User: The target is DNA recombination-mediator protein A from Actinomycetes, possibly a single domain of it, and the binder is an 86-residue minibinder.

Target sequence: MTVIGITGHQELPSAARVHALERIDAVLTQAAAPVIGLSSLAKGADQLFAELLLRSGGTLFAVIPSHDYATTFSGAARDTYLRLRAAAKSAVTLDHHHASDAAFDEAGRFVVEHSDLLVAVWDGSPARGTGGTADVVAHAHRLNRPVTVVWPDGLARP

Starting design: VKVVLLFTIKAEGLPAVVVEFKDEAEAVERAREIIAAYPDAKYEFTRRRRRRRGDSEEEEREARREERKAFRAIFQVLAEAVREKQ

Computed backbone of the complex, before any changes:
């Protein structure tokens, strides 16, 4: 059994998305079965990972940061969230009534702490100062969790 | 040194099975029984971390280790339930 956690950017340029599809598929194929994927189903990397996991026959375990988390989504990202949430075999809801930076930070820590390896769809940039992909990756390093960084070489961010 | 983890386990589409536990080993065993009895259901866990005054950093680390063991056992049971459908 391999437990794979996901973190990454919510806004993915087309080149980053195409690269992530290929790299995540390779990670899922090489992992020792059965595969459990941990995702909070955030827009972008989290949802992309969950789609590929389910397509590969893996088991989705959702990590829900707060009881009101669904209200933080809109548009197509909300439709995708609800569908993936319904497809998840299981989930845990963390002890936060409302979405907040603290709730999101705790969810990211949960994903790292309960995974064998972390996939990070991330350009390596520092966080904007609080609770982001860089902070989740730093936590994984502190816990000696392997991190697979997924980003096309030389792709600039806007 | 005790990890306090309160589980609410819910099986979608069946009569509600809501169970609370104060002991992780008991929660894991009960989750195993529920999943075996209802292998086609989906399982919702609500985690409630009980904070104890005066706990040292080492006691908090031990609590996290026990939680990791509990969820890893749950993941194993979930993976087996999915595999049996194939």
């Amino acid at each position: 059994m391999t437990v794979i956690g996901i973190t990454g950017h919510q806004e993915l340029p087309s080149a980053a998305r195409v690269h992530a599809l290929e790299r995540i598929d390779a990670v899922l194929t090489q992992a020792a079965a059965p595969v459990i994927g941990l995702s909070s189903l955030a827009k972008g990397a989290d949802q992309l990972f969950a789609e590929l996991l389910l397509r590969s026959g893996g088991t989705l375990f959702a990590v829900i940061p707060s009881h009101d988390y669904a209200t933080t989504f809109s548009g197509a990202a909300r439709d995708t969230y609800l569908r993936l949430r319904a497809a998840a075999k299981s989930a845990v809801t963390l002890d936060h009534h409302h979405a907040s930076d603290a709730a999101f930070d705790e969810a990211g820590r949960f994903v790292v702490e309960h995974s064998d390896l972390l996939v990070a769809v991330w350009d390596g940039s520092p966080a904007r100062g609080t609770g982001g992909t860089a902070d989740v990756v730093a936590h994984a390093h502190r816990l000696n969790r392997p991190v697979t960084v997924v980003w096309p070489d030389g792709l600039a961010r806007p | 040194v005790k990890v306090v983890l309160l589980f609410t386990i819910k099986a979608e589409g069946l009569p509600a099975v809501v169970v609370e536990f104060k002991d992780e080993a008991e929660a894991v065993e009960r989750a195993r029984e529920i999943i075996a009895a209802y292998p086609d259901a989906k399982y919702e866990f609500t985690r409630r971390r009980r904070r104890r005054r005066g706990d040292s950093e080492e006691e908090e680390r031990e609590a996290r280790r026990e939680e990791r063991k509990a969820f890893r056992a749950i993941f194993q049971v979930l993976a087996e339930a999915v595999r049996e459908k194939q």

How does the starting design sit?

Expert: The binder's second strand runs along the target's strand around S90 to T93, pairing backbone to backbone through binder Y43, F45 and R47. Binder E44 and R47 add salt bridges to target R85 and E106. Alongside, the binder's second helix lays F71 and F75 on a largely hydrophobic patch that includes target L38, F61, F110 and H114.

The structures and the effect of each change are inferred from computer predictions, not measured.

User: The first candidate is D40W+F75Y+L78R. Binder D40 grazes target K89, F75 covers target M1, V3, I36, L38, F61 and H114, and L78 rests on target F61 and S90. What happens?

Expert: Computed binding goes down. Y75 hydrogen-bonds to target H114 but leaves M1, while R78 gives up target F61 to lie against K89 and bond to S90. W40 still only grazes target K89, which loses its backbone bonds from binder P39 and A41. Adding polar groups to a greasy patch may be the cost, though no change is isolated.

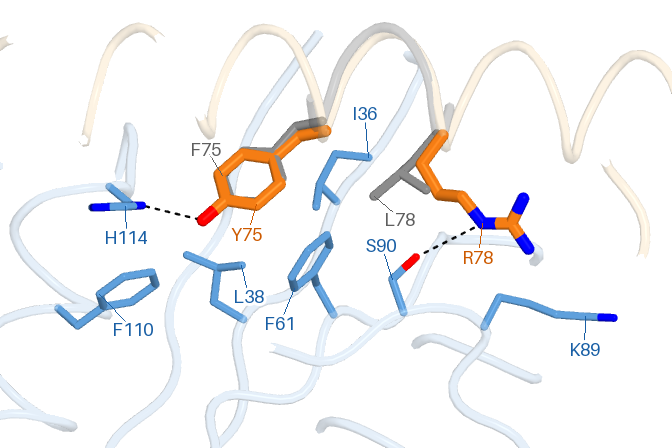
F75Y and L78R near target L38, F61, K89, S90 and H114, with old side chains gray, new ones orange and target residues blue. Each close-up shows one of several predicted models, with close polar atoms joined by dashes; the text goes by what most predictions agree on, which may be fewer bonds.

User: What about A41S+F45H+F71K? Binder A41 bonds through its backbone to target K89, F45 pairs with the target strand and touches V92, and F71 sits among target F61, V92, F110 and H114.

Expert: The modelled interaction gets much weaker. S41 and H45 keep the old contacts, but the pose shifts and K71 retains only target V92, adding a bond to the T93 backbone. A charged chain is probably a poor substitute for a ring among aromatic neighbors, though the other changes may contribute.

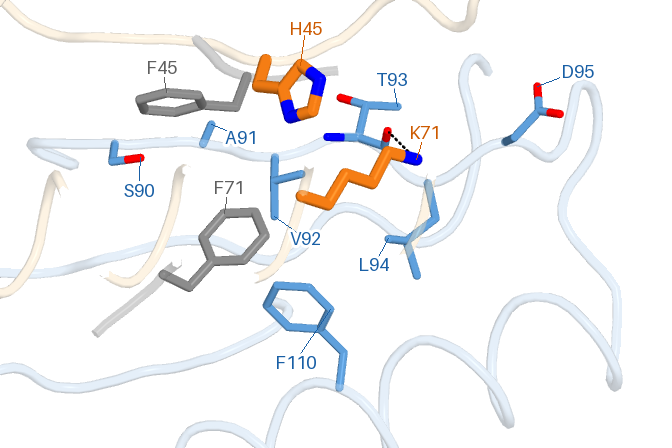
F45H and F71K beside target V92, T93 and F110.

User: Next is F45Y+R47Q+V82I. Besides their strand pairing, binder F45 touches target V92, and R47 touches target L94 and F110 and bridges to E106. Binder V82 meets target T59 and K89.

Expert: Computed binding is about unchanged, so the starting design remains the running best. Y45 reaches target F61, I82 keeps only T59, and Q47 preserves the pairing and bonds to the target's D95 backbone. Binder R49 takes over the salt bridge to target E106, which may offset the loss of the arginine.

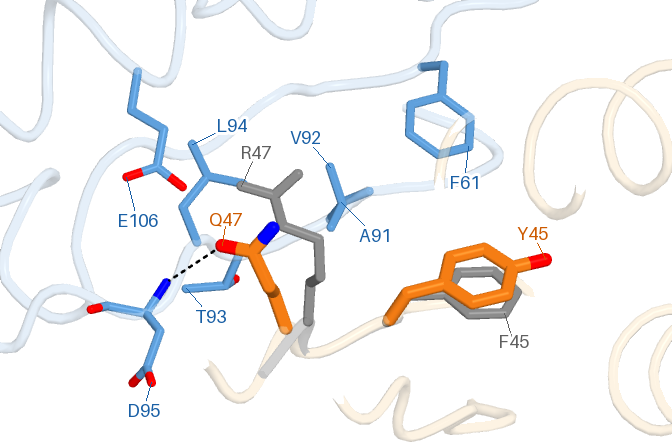
R47Q and F45Y with target F61, V92, L94, D95 and E106.

User: And A27F+Q76D+A81N? Binder Q76 lies against target M1, while A27 and A81 have no lasting contact with the target.

Expert: The predicted effect is positive, and this becomes the running best. F27 and N81 stay off the target, and D76 only brushes M1. Binder A79 now meets target M1, and binder R83 meets target P34. The helix may settle a little differently, but the contacts do not single out a responsible change.

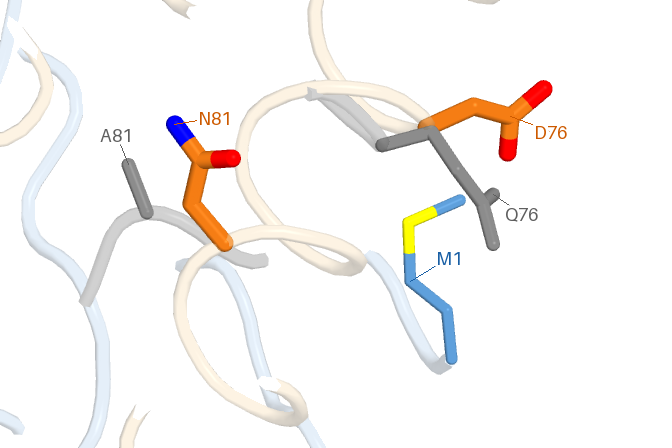
Q76D and A81N, shown with target M1.

User: On that design, what does K42G+E44P+F75H do? Binder K42 bonds to the backbone of target A86, E44 bridges to target R85, and F75 fills the patch around target L38 and F61.

Expert: It is strongly disfavored by the calculation. No reliable placement of the binder emerges, so there are no new contacts to read. Glycine and proline both tend to disrupt strands, and histidine is smaller and more polar than phenylalanine, so any of them could be responsible.

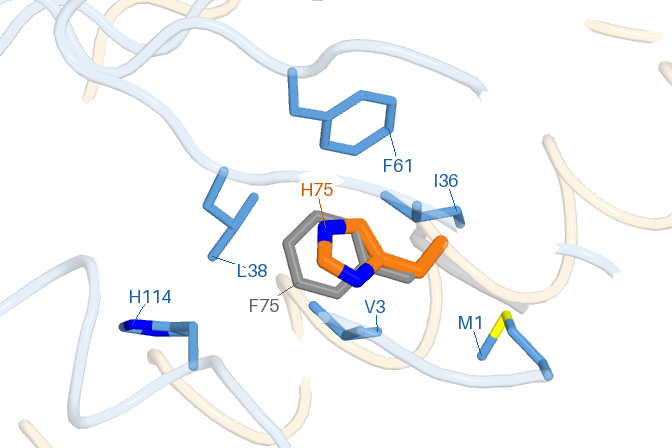
F75H with target V3, I36, L38, F61 and H114.

User: What about K42D alone, at the binder lysine that bonds to the backbone of target A86?

Expert: This is predicted to destabilize the complex. D42 merely skims target A86, A88 and K89, without the hydrogen bond. Lysine can reach out and donate to a backbone carbonyl, whereas aspartate is short and cannot, which likely explains the drop.

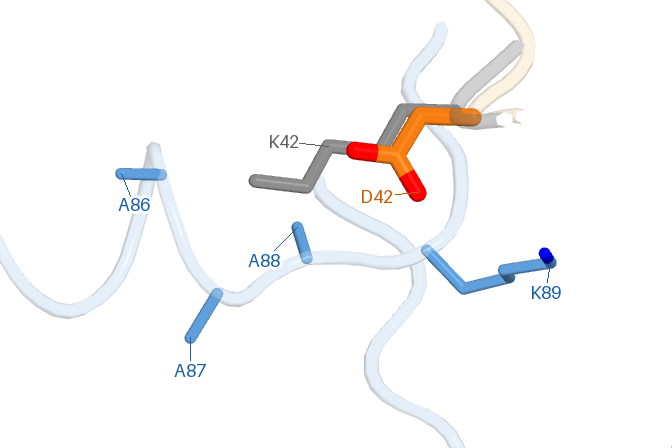
K42D next to target A86, A87, A88 and K89.

User: Now F7L+I34L+D76E. Binder F7 and I34 make no regular target contact, and D76 brushes target M1.

Expert: The modelled interaction gets weaker. E76 lies more fully against target M1, but binder A79 loses that contact and binder R68 leaves target H114. L7 and L34 remain off the interface and might alter the binder's own packing, so the cause is unresolved.

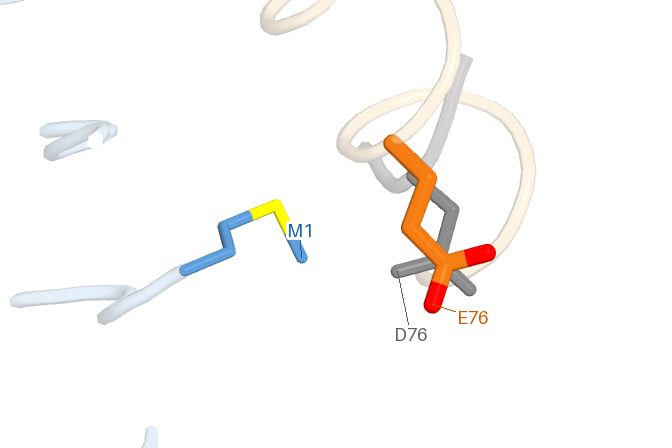
D76E beside target M1.

User: How does E67L+R68M+R83I fare? Binder E67 and R68 both touch target H114, and R83 touches target P34.

Expert: The predicted effect is negative. The pose shifts, taking L67 to target D95, M68 to target L94, E106 and F110, and I83 to target M1. The salt bridges from binder E44 and R47 disappear. The new hydrophobic contacts apparently do not repay what the move costs.

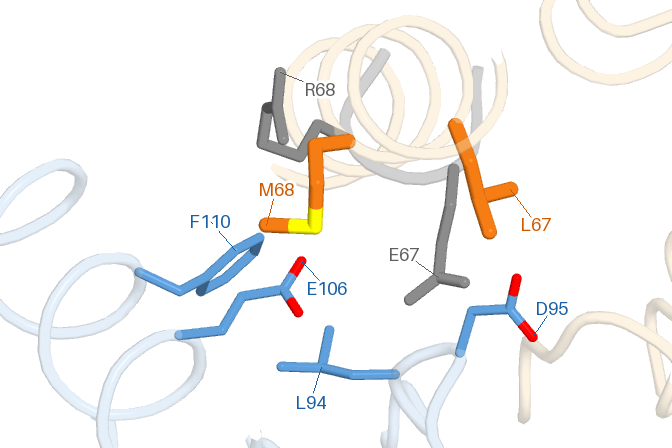
R68M and E67L near target L94, D95, E106 and F110, with the old binder laid onto the new pose.

User: What does F71Y do by itself? The binder's phenylalanine sits among target F61, V92, F110 and H114.

Expert: Computed binding goes down. Y71 keeps the same neighbors, but binder E67 loses touch with target H114, and binder R48 with target D95. The added hydroxyl gains no hydrogen bond to the target, so it may be an uncompensated polar group in a snug site.

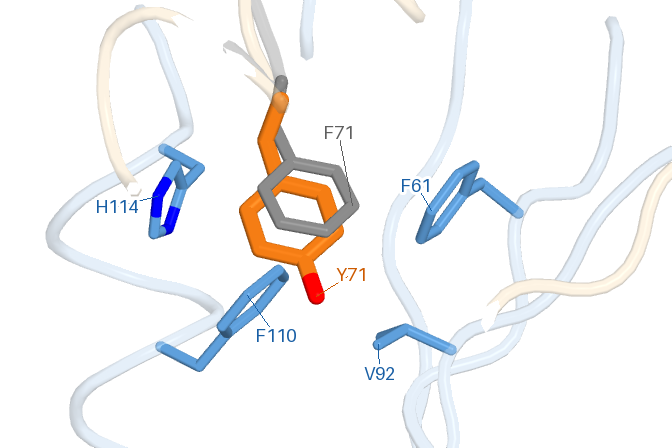
F71Y among target F61, V92, F110 and H114.

User: And Y43F? Binder Y43 makes backbone bonds to target K89, S90 and A91, and also leans on K89.

Expert: This change is favored by the calculation and joins the running best. F43 keeps the backbone bonds but no longer leans on target K89. Binder K42 and L78 now do, and L78 also meets target S90. The hydroxyl had no evident target partner, and removing it may let these neighbors fit more closely.

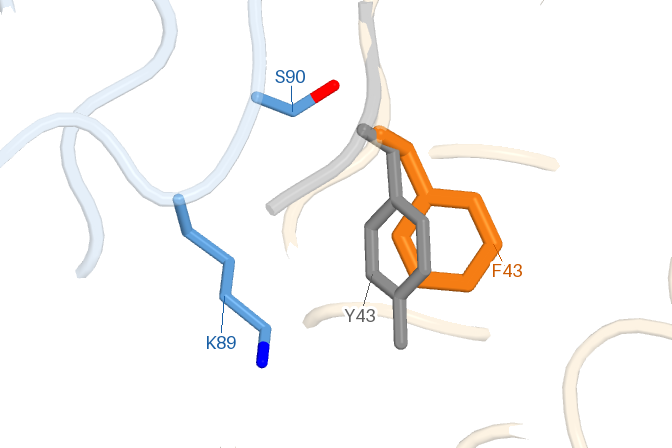
Y43F alongside target K89 and S90.

User: With F43 in place, what does F71Y do? Binder F71 still touches target F61, V92, F110 and H114.

Expert: Here the predicted effect is strongly negative. The ring's neighbors are unchanged, but binder E67 loses both its hydrogen bond and its packing with target H114, and binder R48 again leaves target D95. The repeated pattern suggests that the hydroxyl disturbs the surrounding fit.

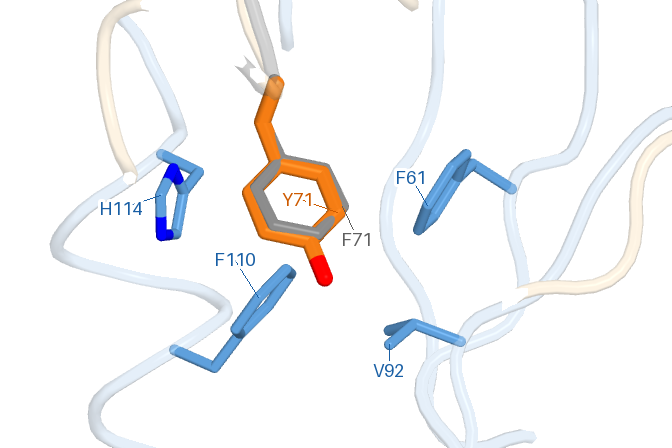
F71Y surrounded by target F61, V92, F110 and H114.

User: Consider I34L+E44D+F71Y. Binder I34 is off the interface, E44 bridges to target R85, and F71 occupies its aromatic site by target F110.

Expert: Computed binding falls sharply. L34 stays off the target, D44 keeps the bridge and Y71 keeps its neighbors. Binder E67 again parts from target H114, and binder F45 loses its packing on target A91. F71Y alone gives a large predicted loss, so this says little about the other changes.

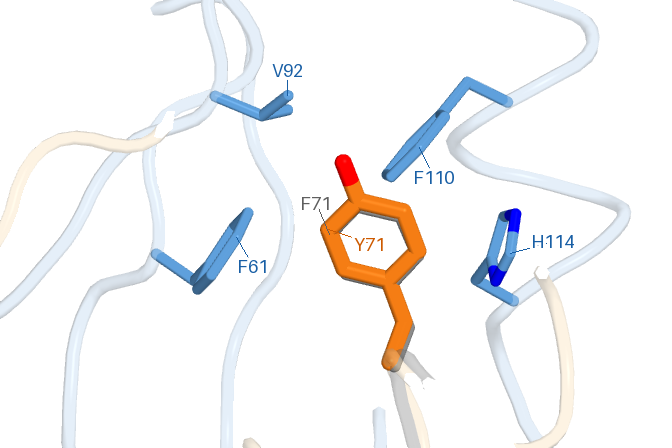
F71Y with target F61, V92, F110 and H114.

User: What about E44D+R47T+F71Y? Binder E44 and F71 start as before, and R47 pairs with the backbone of target T93 and D95, touches L94 and bridges to E106.

Expert: The combination is disfavored by the calculation. The pose shifts, and T47 hardly reaches target T93 and D95. Y71 trades target F61 and H114 for L94, while D44 keeps its bridge and bonds to the target's A91 backbone. The shift may partly accommodate the tyrosine, but that end of the strand pairing is lost.

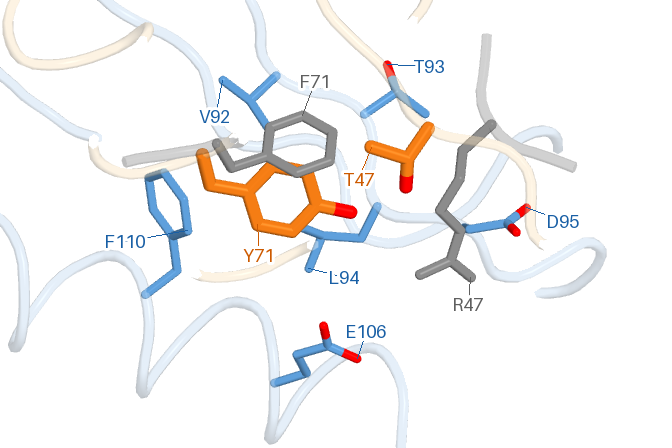
F71Y and R47T near target V92, T93, L94, D95 and F110, with the old binder laid onto the new pose.

User: And E44D alone, shortening the binder's partner for target R85?

Expert: The modelled interaction weakens. D44 still forms the salt bridge, but binder F45 loses its packing on target A91, and binder R47 loses target L94 and its pairing with D95. The shorter side chain may hold the bridge at some expense to the strand's fit.

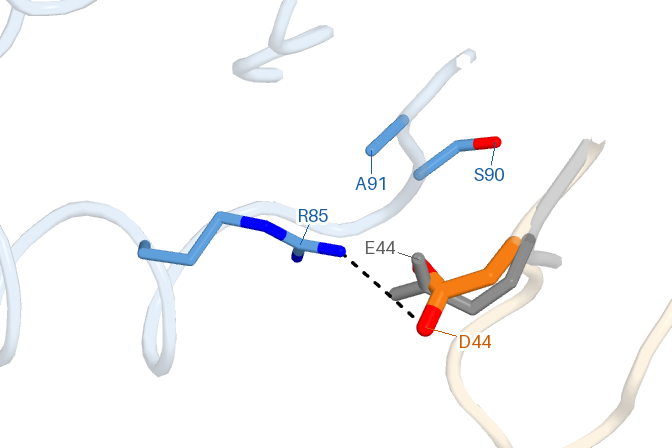
E44D with target R85, S90 and A91.

User: Next is E66L+I74A+R83L. In the running best, binder E66 and R83 have no consistent target contact, and I74 grazes target F61.

Expert: These are predicted to destabilize the complex greatly. L83 gains target P34, L66 makes no lasting contact and A74 no longer reaches target F61. Binder E67 also loses its bond to target H114. Trimming I74 might remove support between binder F71 and F75, but that is not tested separately.

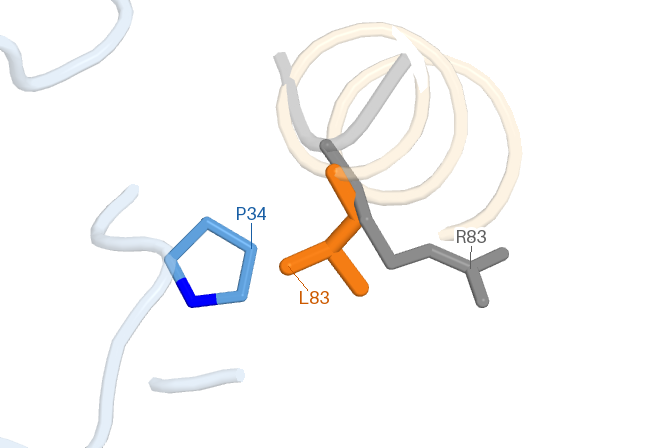
R83L beside target P34.

User: What does V19F do? Binder V19 is in a loop, with no regular contact with the target.

Expert: Computed binding drops steeply. F19 does not engage the target either, and the only contact difference is that binder F43 touches target K89. The contacts do not explain this, though a bulky ring could disturb the binder's own fold.

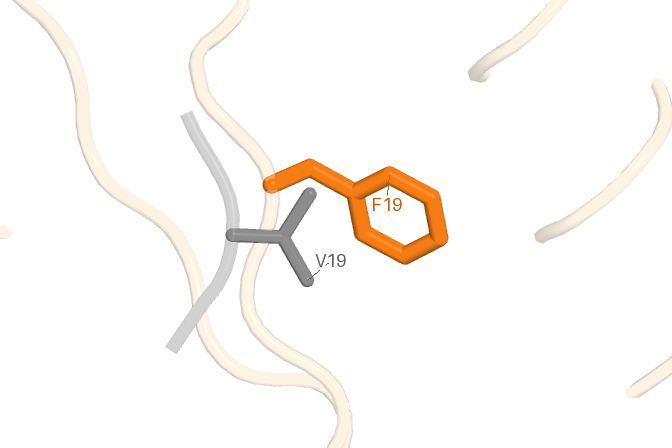
V19F, with no target residue close enough to be drawn.

User: And R49A? Binder R49, on the second strand, only skims target E113.

Expert: The calculation strongly disfavors it. A49 just brushes target D95, while binder R47 and R48 lose their contacts with that residue and binder F45 loses its packing on target A91. The arginine may steady this end of the strand near the target's acidic residues, despite little direct contact.

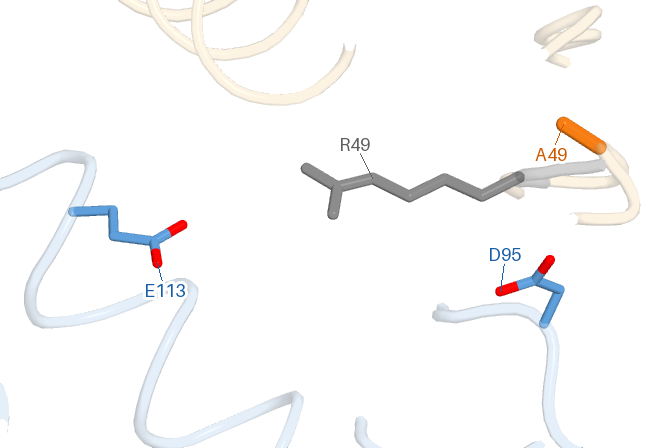
R49A near target D95 and E113.

User: What about K69L? Binder K69 is on the second helix and has no stable target contact.

Expert: The modelled interaction becomes far weaker. L69 also stays off the target, yet binder R47 loses target L94 and D95, and binder E67 loses its bond to target H114. The effect looks indirect, and the contacts leave its origin unclear.

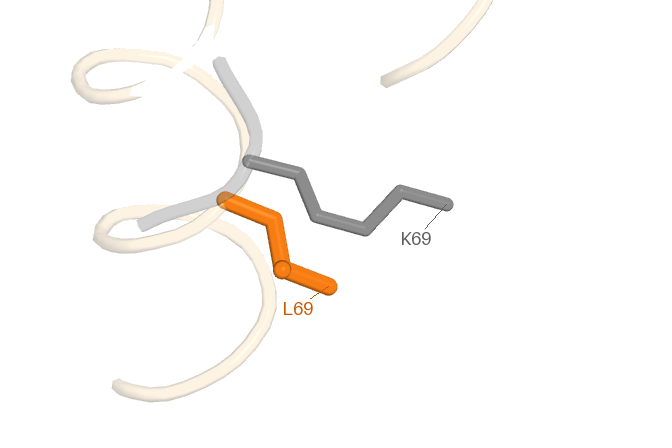
K69L, with no target residue near enough to appear.

User: Which design is best overall, and what does this target want?

Expert: The best carries A27F+Y43F+Q76D+A81N. Its computed binding is far stronger than the starting design's, and its interface is predicted with confidence.

Final design: VKVVLLFTIKAEGLPAVVVEFKDEAEFVERAREIIAAYPDAKFEFTRRRRRRRGDSEEEEREARREERKAFRAIFDVLAENVREKQ

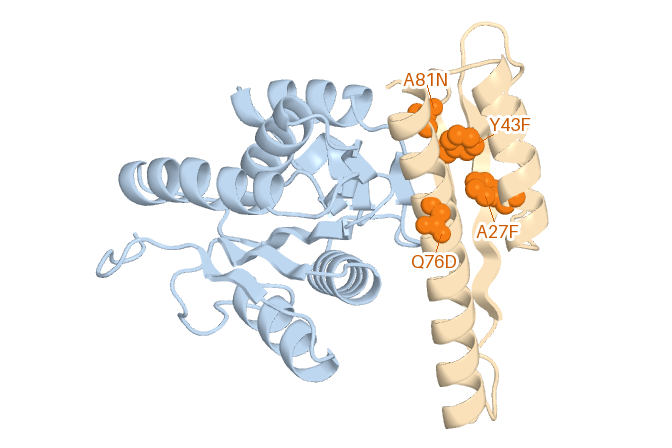
The whole final complex, with the target pale blue, the binder pale orange and side chains that differ from the start as orange spheres.

The predictions favor a binder strand that pairs with the target from K89 to D95 through positions 43, 45 and 47. Phenylalanine is preferred to tyrosine at binder 43, while 45 appears to tolerate either. Long charged side chains suit this strand: K42 for the target's A86 backbone, E44 for target R85, and R49 near the target's acidic residues. Binder R47 bridges to target E106, though glutamine seems acceptable with R49 present.

On the helix, the predictions favor phenylalanine at binder 71, against target F61, V92, F110 and H114, with binder E67 bonding to H114. Binder F75 covers the adjoining hydrophobic patch, although its replacements appear only in combinations.

They argue against polar groups at binder 71 and probably 75, aspartate at 42 or 44, and probably glycine or proline in the pairing strand. Positions away from the interface need care too, since V19F and K69L each bring a large predicted loss without touching the target.